Mutations in a minibinder against an SRPBCC family protein

The target is an SRPBCC family protein from Polyangiaceae.

Target sequence: MDEVHVNVYIHAPVARVFEIVSDHESFMRAEDGTRTKLVRPGTAERNGLGALREVQVRSGIRGLEEITAFERPSSFAYRLRETTLPIRHHGGLLRFIPRGEGTQVDWSSRFEVTLPLVARPVEILTRQITKVAFSEMLFVAKARLEAEPR

Starting binder sequence: ESEFMKEFKRLFNKIMKTLDEELIKEFAKNADDHAEKNGRHSKEDTHTFLDMATLIDDKDVEKEKERLN

The predicted pose of the binder on its target:
Amino acid sequence: MDEVHVNVYIHAPVARVFEIVSDHESFMRAEDGTRTKLVRPGTAERNGLGALREVQVRSGIRGLEEITAFERPSSFAYRLRETTLPIRHHGGLLRFIPRGEGTQVDWSSRFEVTLPLVARPVEILTRQITKVAFSEMLFVAKARLEAEPR
Amino acid sequence: ESEFMKEFKRLFNKIMKTLDEELIKEFAKNADDHAEKNGRHSKEDTHTFLDMATLIDDKDVEKEKERLN
């Protein structure tokens, strides 16, 4: 079992930060070609509880994530239900904590690698891959939000 | 070519051949140190870590180890 934990401060109100970060198709994107499609809307909100987001990174690498908890504007959680990668996901959580005039965003994800002989080195590598990806997506959101009028 | 890119390429090639845990830790530390200095992870880190995931998915790591033994 391994865990990634990324913390980013965004100088923007919590409601706006939550709105941008929970907009799955816009937020879960990267210049490396990562794209996200919402394949099932949530039961009360489109991006909320029960939503299914399909994240495709490259041809042959994809994941299907379900939103399992959604508490606007404070937190949402998800579970990776399907993936082409040799991992088992145990949960992801984003928390949005007001701090002064801005918002502390805490993003954690727990997983394990299912490869029997090389699990530990692959876990360390996967943890770093995930950390970089989470940090990049939050950096892009931060840049966008901090460019808005207050 | 910057010193960061030279060290990046050296470590990446060794990691992909060996899956050596200590080299992976060194690679991760270099990436994090660069990100701290520059306020952001490099595009090389973002793209290449994803390429590593693709290679692991496309490659049977257990079969590769058995072939080398």

All structures and outcomes are computed rather than measured, with each effect drawn from comparing predicted interfaces.

Is F49W harmful or helpful to the starting complex? Prediction: harmful. Binder Phe49, in helix 3, rests against target Leu125, Gln128, Ile129 and Val132. With tryptophan, the binder cannot be placed reliably, perhaps because the larger ring crowds this mostly nonpolar patch.

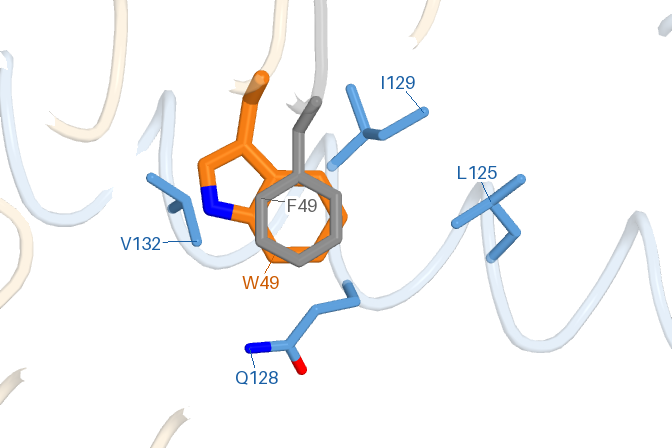
F49W overlaid on the earlier pose, with the old side chain gray, the new one orange, and target Leu125, Gln128, Ile129 and Val132 blue. Here and below, any dashes link polar atoms that lie close in one sampled model; the discussion ignores those that don't recur across predictions.

What do E21K and D51L do to the interaction? Prediction: they loosen it. Binder Glu21 and Asp51 form salt bridges with target Arg120 and Arg58, respectively. The variant has no dependable pose, and losing either charge pair could be responsible.

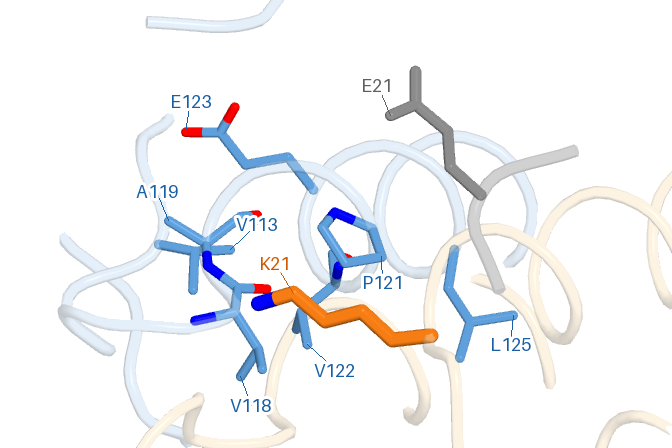
E21K overlaid on the earlier pose, with target Val118, Pro121 and Glu123.

Is the K25E, R40H, H47L variant a weaker or stronger partner? Prediction: weaker, it appears. Binder Lys25 touches target Ile124, binder Arg40 pairs with target Glu136, and binder His47 meets target Asp32. The new contacts are uncertain. Histidine would probably give up the salt bridge, but that effect is not isolated.

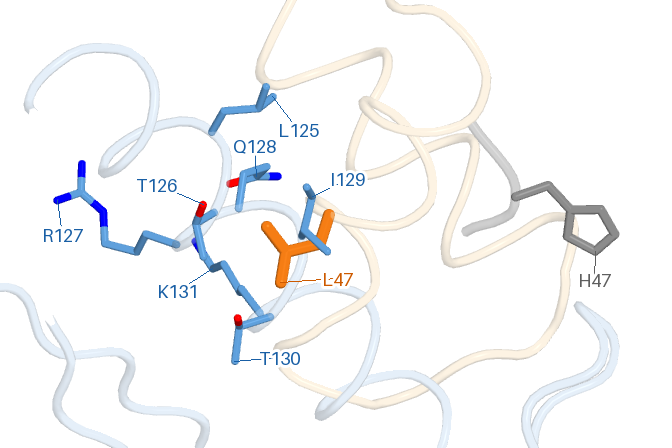
H47L overlaid on the earlier pose, with target Leu125, Gln128 and Ile129.

Does G39Y sacrifice binding strength? Prediction: yes. Binder Gly39 sits in a loop and grazes target Phe139, while the variant finds no clear placement. The loop may need glycine's flexibility or small size.

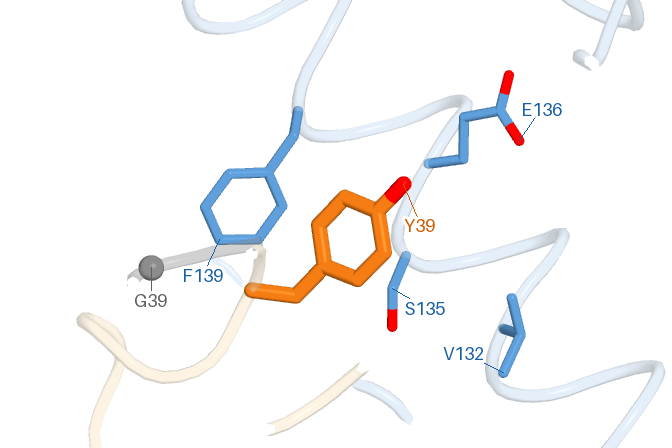
G39Y with target Val132, Glu136 and Phe139.

Is E62L positive, negative or null for affinity? Prediction: null, most likely. Neither side chain makes lasting contact from this helix 3 position. Binder His47 and Leu50 lose touch with target Asp32 and Val57 at no evident cost. The start remains the running best.

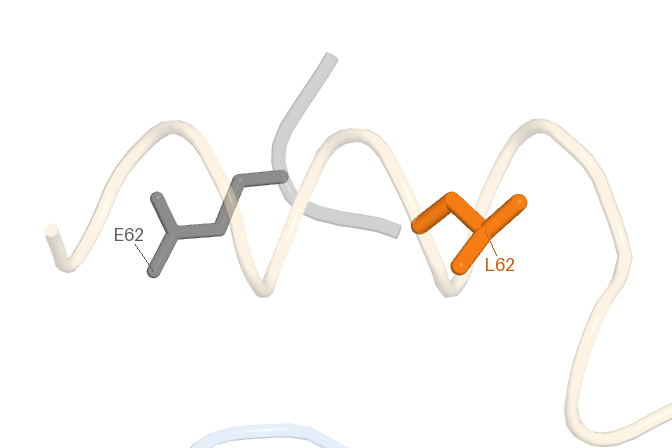
E62L with the old binder overlaid on the new pose and no target residue near enough to draw.

Does D57I harm or help the complex? Prediction: it helps. Binder Asp57, in helix 3, only brushes target Gly60, Thr84 and Leu85, whereas isoleucine settles against target Pro86 and Val122. A hydrocarbon side chain probably suits these nonpolar neighbors better than a charge does. This variant becomes the running best.

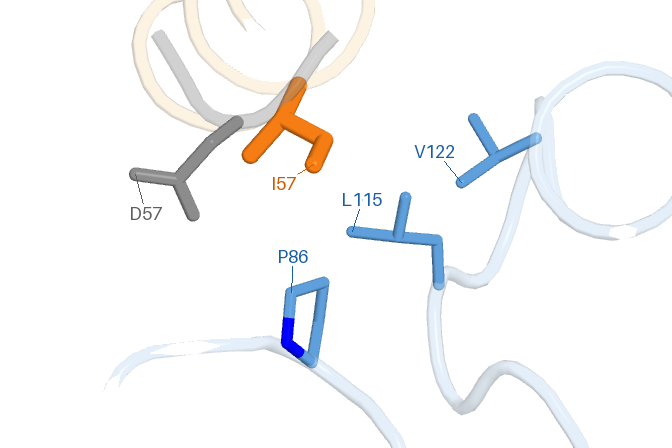
D57I with target Pro86, Leu115 and Val122, the old binder overlaid on the new pose.

What do T46E and I56Y do to the interaction? Prediction: they loosen it greatly. Binder Thr46 lies against target Asp32, and binder Ile56 against target Val118 and Val122. No trustworthy pose emerges afterward. Glutamate may repel the aspartate, tyrosine may crowd the valines, or both.

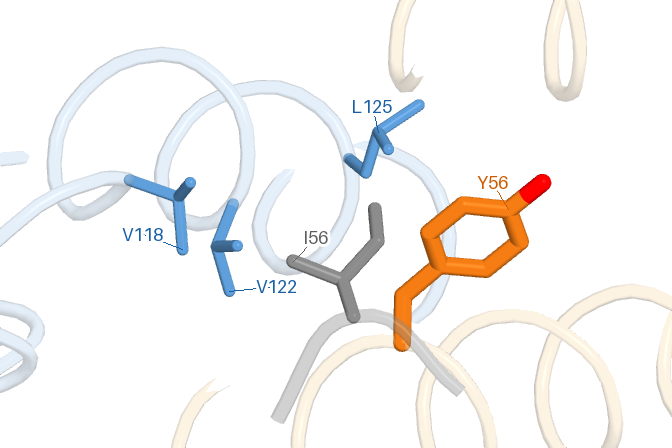
I56Y with target Val118, Val122 and Leu125.

Is the F49E, I56M variant a weaker or stronger partner? Prediction: much weaker, it appears. Its placement is unresolved. Replacing binder Phe49 could put a charge beside target Leu125 and Ile129, though methionine may also fit the target's valines less well than binder Ile56 does.

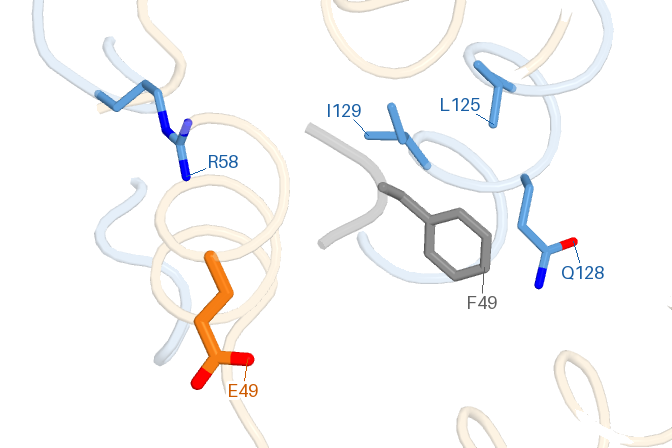
F49E overlaid on the earlier pose, with target Leu125, Gln128 and Ile129.

Do D32L and L50Y sacrifice binding strength? Prediction: yes, a great deal. Binder Asp32, in helix 2, hydrogen-bonds to target Gln128 and forms a salt bridge with target Lys131. A leucine side chain can do neither. Binder Leu50 meets target Val57, Arg58 and Ile129, where tyrosine may fit poorly. The variant has no reliable pose, and either mutation could be at fault.

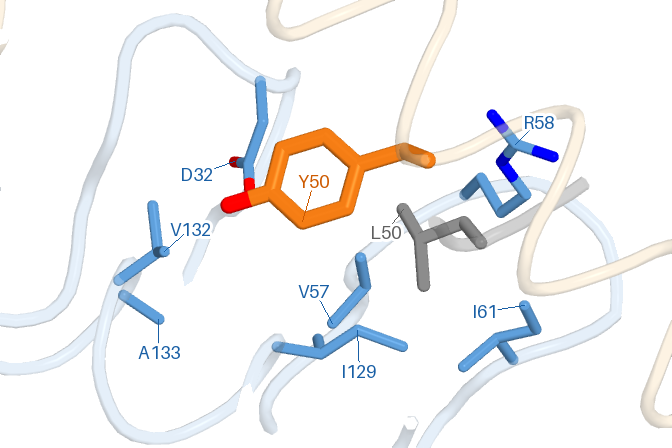
L50Y overlaid on the earlier pose, with target Val57, Arg58 and Ile129.

Is I24M positive, negative or null for affinity? Prediction: strongly negative, most likely. Binder Ile24, in helix 2, nestles among target Pro121, Ile124 and Leu125. Methionine is also nonpolar, yet leaves the placement uncertain, suggesting that isoleucine's compact, branched shape matters.

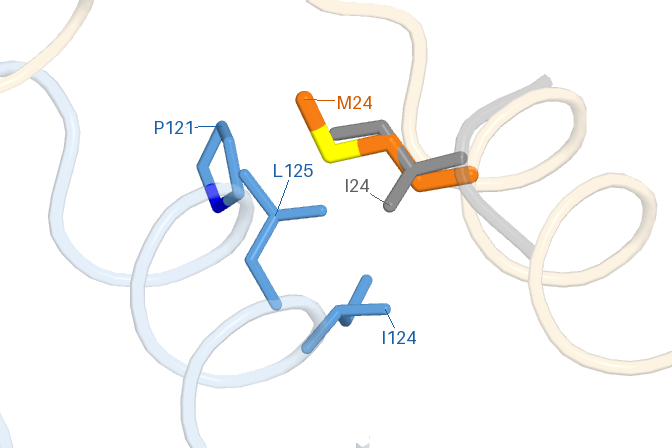
I24M with target Pro121, Ile124 and Leu125.

Are D32L, H41F and L50W harmful or helpful together? Prediction: very harmful. Binder His41 touches target Val132 from a loop, and both it and binder Leu50 grow bulkier, with no clear pose resulting. Losing binder Asp32's links to target Gln128 and Lys131 is again a plausible cause, though D32L is never tested alone.

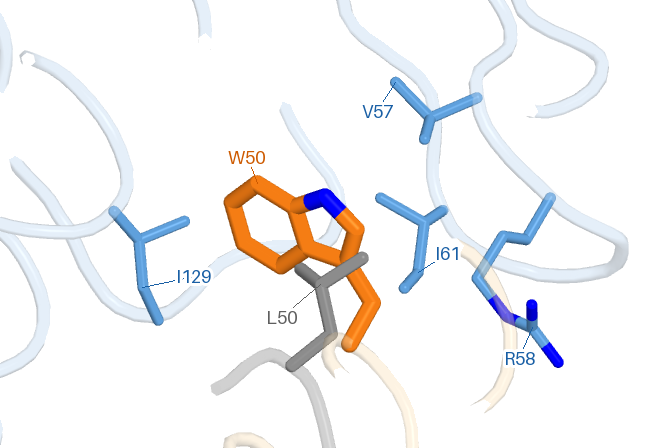
L50W with target Val57, Arg58, Ile61 and Ile129.

What does M52K do to the interaction? Prediction: it loosens it sharply. Binder Met52, in helix 3, leans on target Leu125, while the lysine variant cannot be positioned with confidence. Burying a charge against leucine is probably costly.

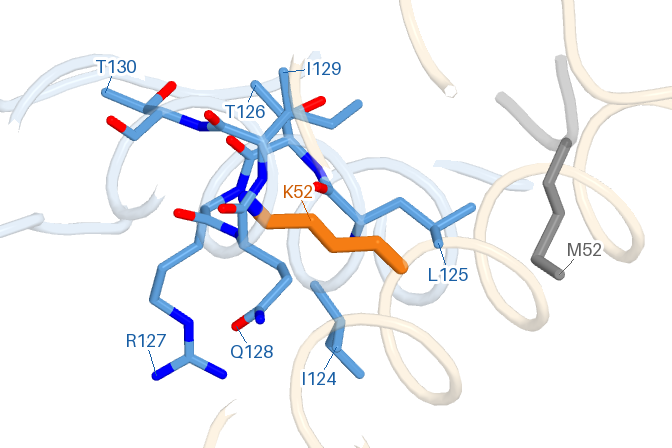
M52K overlaid on the earlier pose, with target Ile124, Leu125 and Gln128.

Is the M52L, D60L variant a weaker or stronger partner? Prediction: much stronger, it appears. Binder Leu52 gives up methionine's contact with target Leu125. Binder Asp60 touches only target Val118, but leucine there also reaches target Pro121 and Val122. Covering this nonpolar patch may explain the gain, although the mutations are not separated.

The pose also shifts. Binder Phe27 meets target Leu125 and binder Lys43 forms a salt bridge with target Glu31, while binder Ile57 leaves target Pro86. Both mutations join the running best.

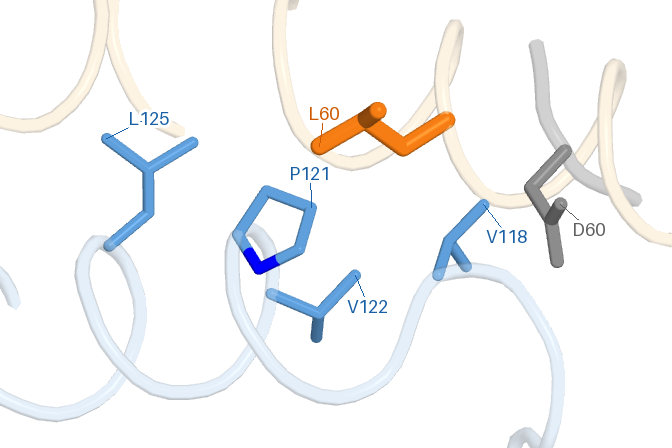
D60L with target Val118, Pro121 and Val122, the old binder overlaid on the new pose.

Does F27W sacrifice binding strength? Prediction: no, strength is preserved. Either ring reaches target Leu125 from helix 2, so the extra bulk seems to add little. The running best keeps Phe27.

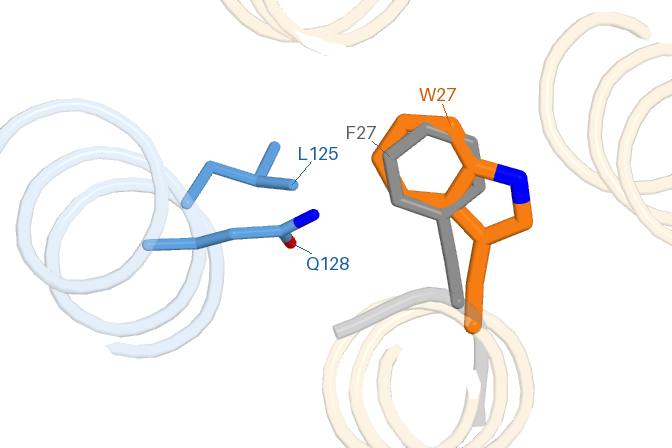
F27W with target Leu125 and Gln128.

Are T46A, H47F and R67L together positive, negative or null for affinity? Prediction: positive, most likely. All lie in helix 3. Binder Ala46 touches target Glu136 more lightly than threonine does, and binder Phe47 lies against target Glu31 and Asp32, which histidine only skims. Binder Leu67 keeps arginine's contact with target Leu117, without the charge. Better surface matching may explain the gain, but no single mutation can be credited. All three enter the running best.

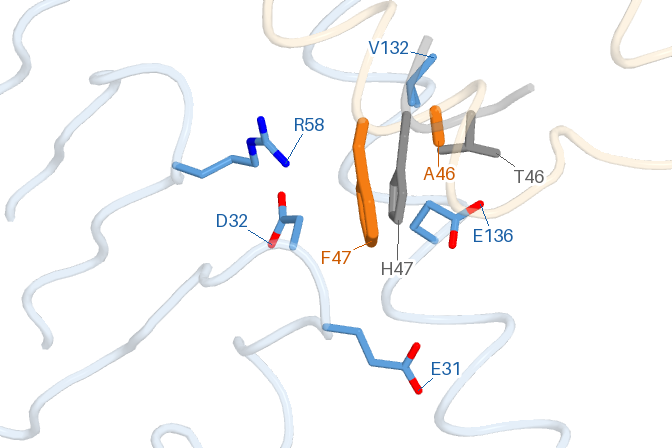
H47F and T46A with target Glu31, Asp32 and Glu136.

Are F47Q and L50W harmful or helpful? Prediction: neither; roughly neutral. Binder Gln47 retains only a faint contact with target Asp32. Binder Trp50 keeps target Ile129 and trades target Val132 for Val57. The effects may be small or may cancel, and neither mutation is kept. Tryptophan is tolerated here, so bulk at position 50 need not explain the earlier losses.

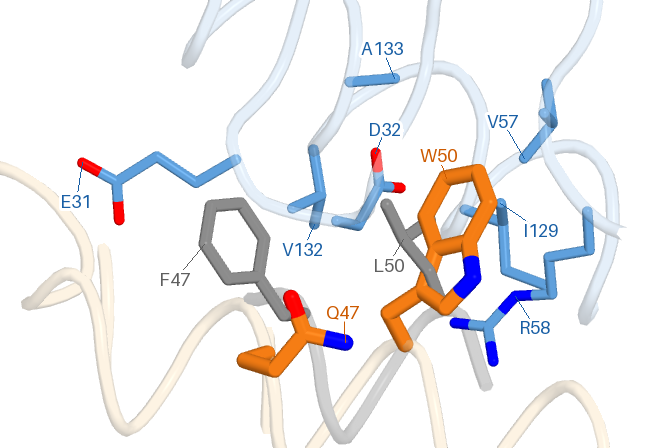
L50W and F47Q with target Asp32, Val57 and Ile129.

What does F49I do to the interaction? Prediction: it tightens it. Binder Phe49 presses on target Gln128, Ile129 and Val132, whereas isoleucine just grazes Gln128 and Val132. That alone does not explain the gain, but binder Phe47 and Asp51 now lie against target Arg58. A smaller nonpolar residue may let helix 3 settle better, consistent with the loss for tryptophan. F49I joins the running best.

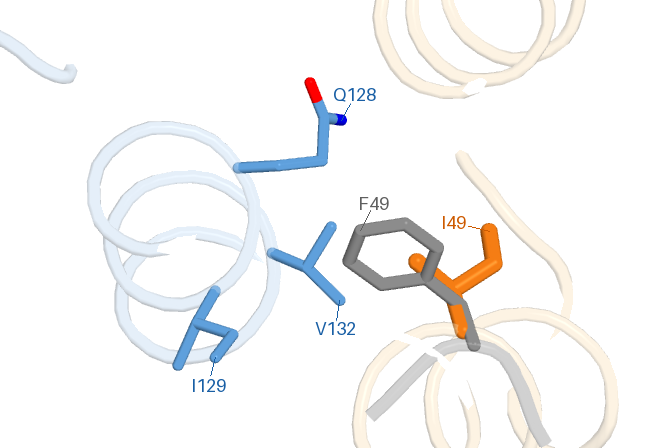
F49I with target Gln128, Ile129 and Val132.

Is the I57M variant a weaker or stronger partner? Prediction: apparently neither. Methionine keeps binder Ile57's contacts with target Pro86 and Leu125 and adds target Val122 and Thr126. Nonpolar character seems to matter more here than reach, and Ile57 stays.

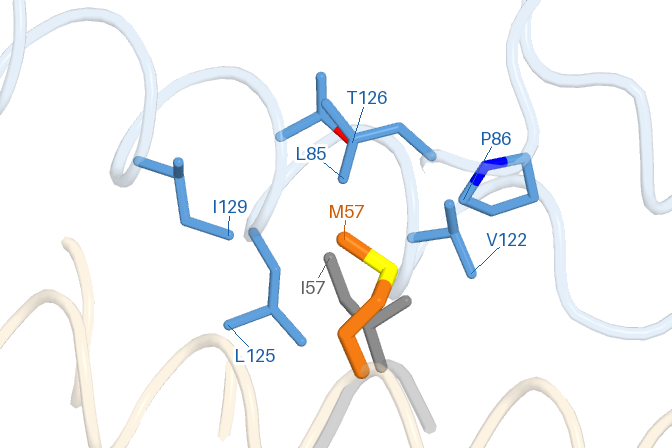
I57M with target Pro86, Val122, Leu125 and Thr126.

The best design overall carries T46A, H47F, F49I, M52L, D57I, D60L and R67L, and its predicted binding is far better than the start's.

Final binder sequence: ESEFMKEFKRLFNKIMKTLDEELIKEFAKNADDHAEKNGRHSKEDAFTILDLATLIIDKLVEKEKELLN

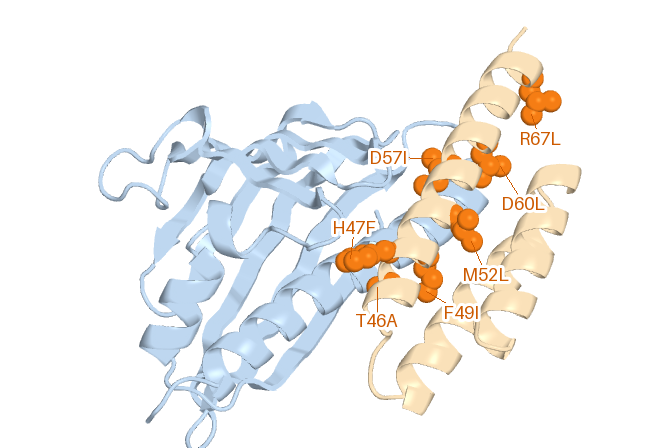
The final complex, with the target pale blue, the binder pale orange and side chains that differ from the start as orange spheres.

The predictions favor a binder that covers the target's nonpolar surface from Leu117 to Val132, along with Pro86. On the binder, that means branched Ile24, an aromatic ring at 27, and nonpolar side chains at 50, 56, 57, 60 and 67. At 49, isoleucine is preferred to a ring. Phe47 lies against target Asp32 and Arg58, though its separate contribution is unknown.

Around this core, the favored design keeps salt bridges from binder Glu21, Asp32, Arg40, Lys43 and Asp51 to target Arg120, Lys131, Glu136, Glu31 and Arg58, respectively. The predictions argue against methionine at binder position 24, tyrosine at 39, tryptophan at 49, lysine at 52 and aspartate at 57. Combined mutations also suggest, less firmly, avoiding broken salt bridges, acids at 46, 49 or 60, and tyrosine at 56.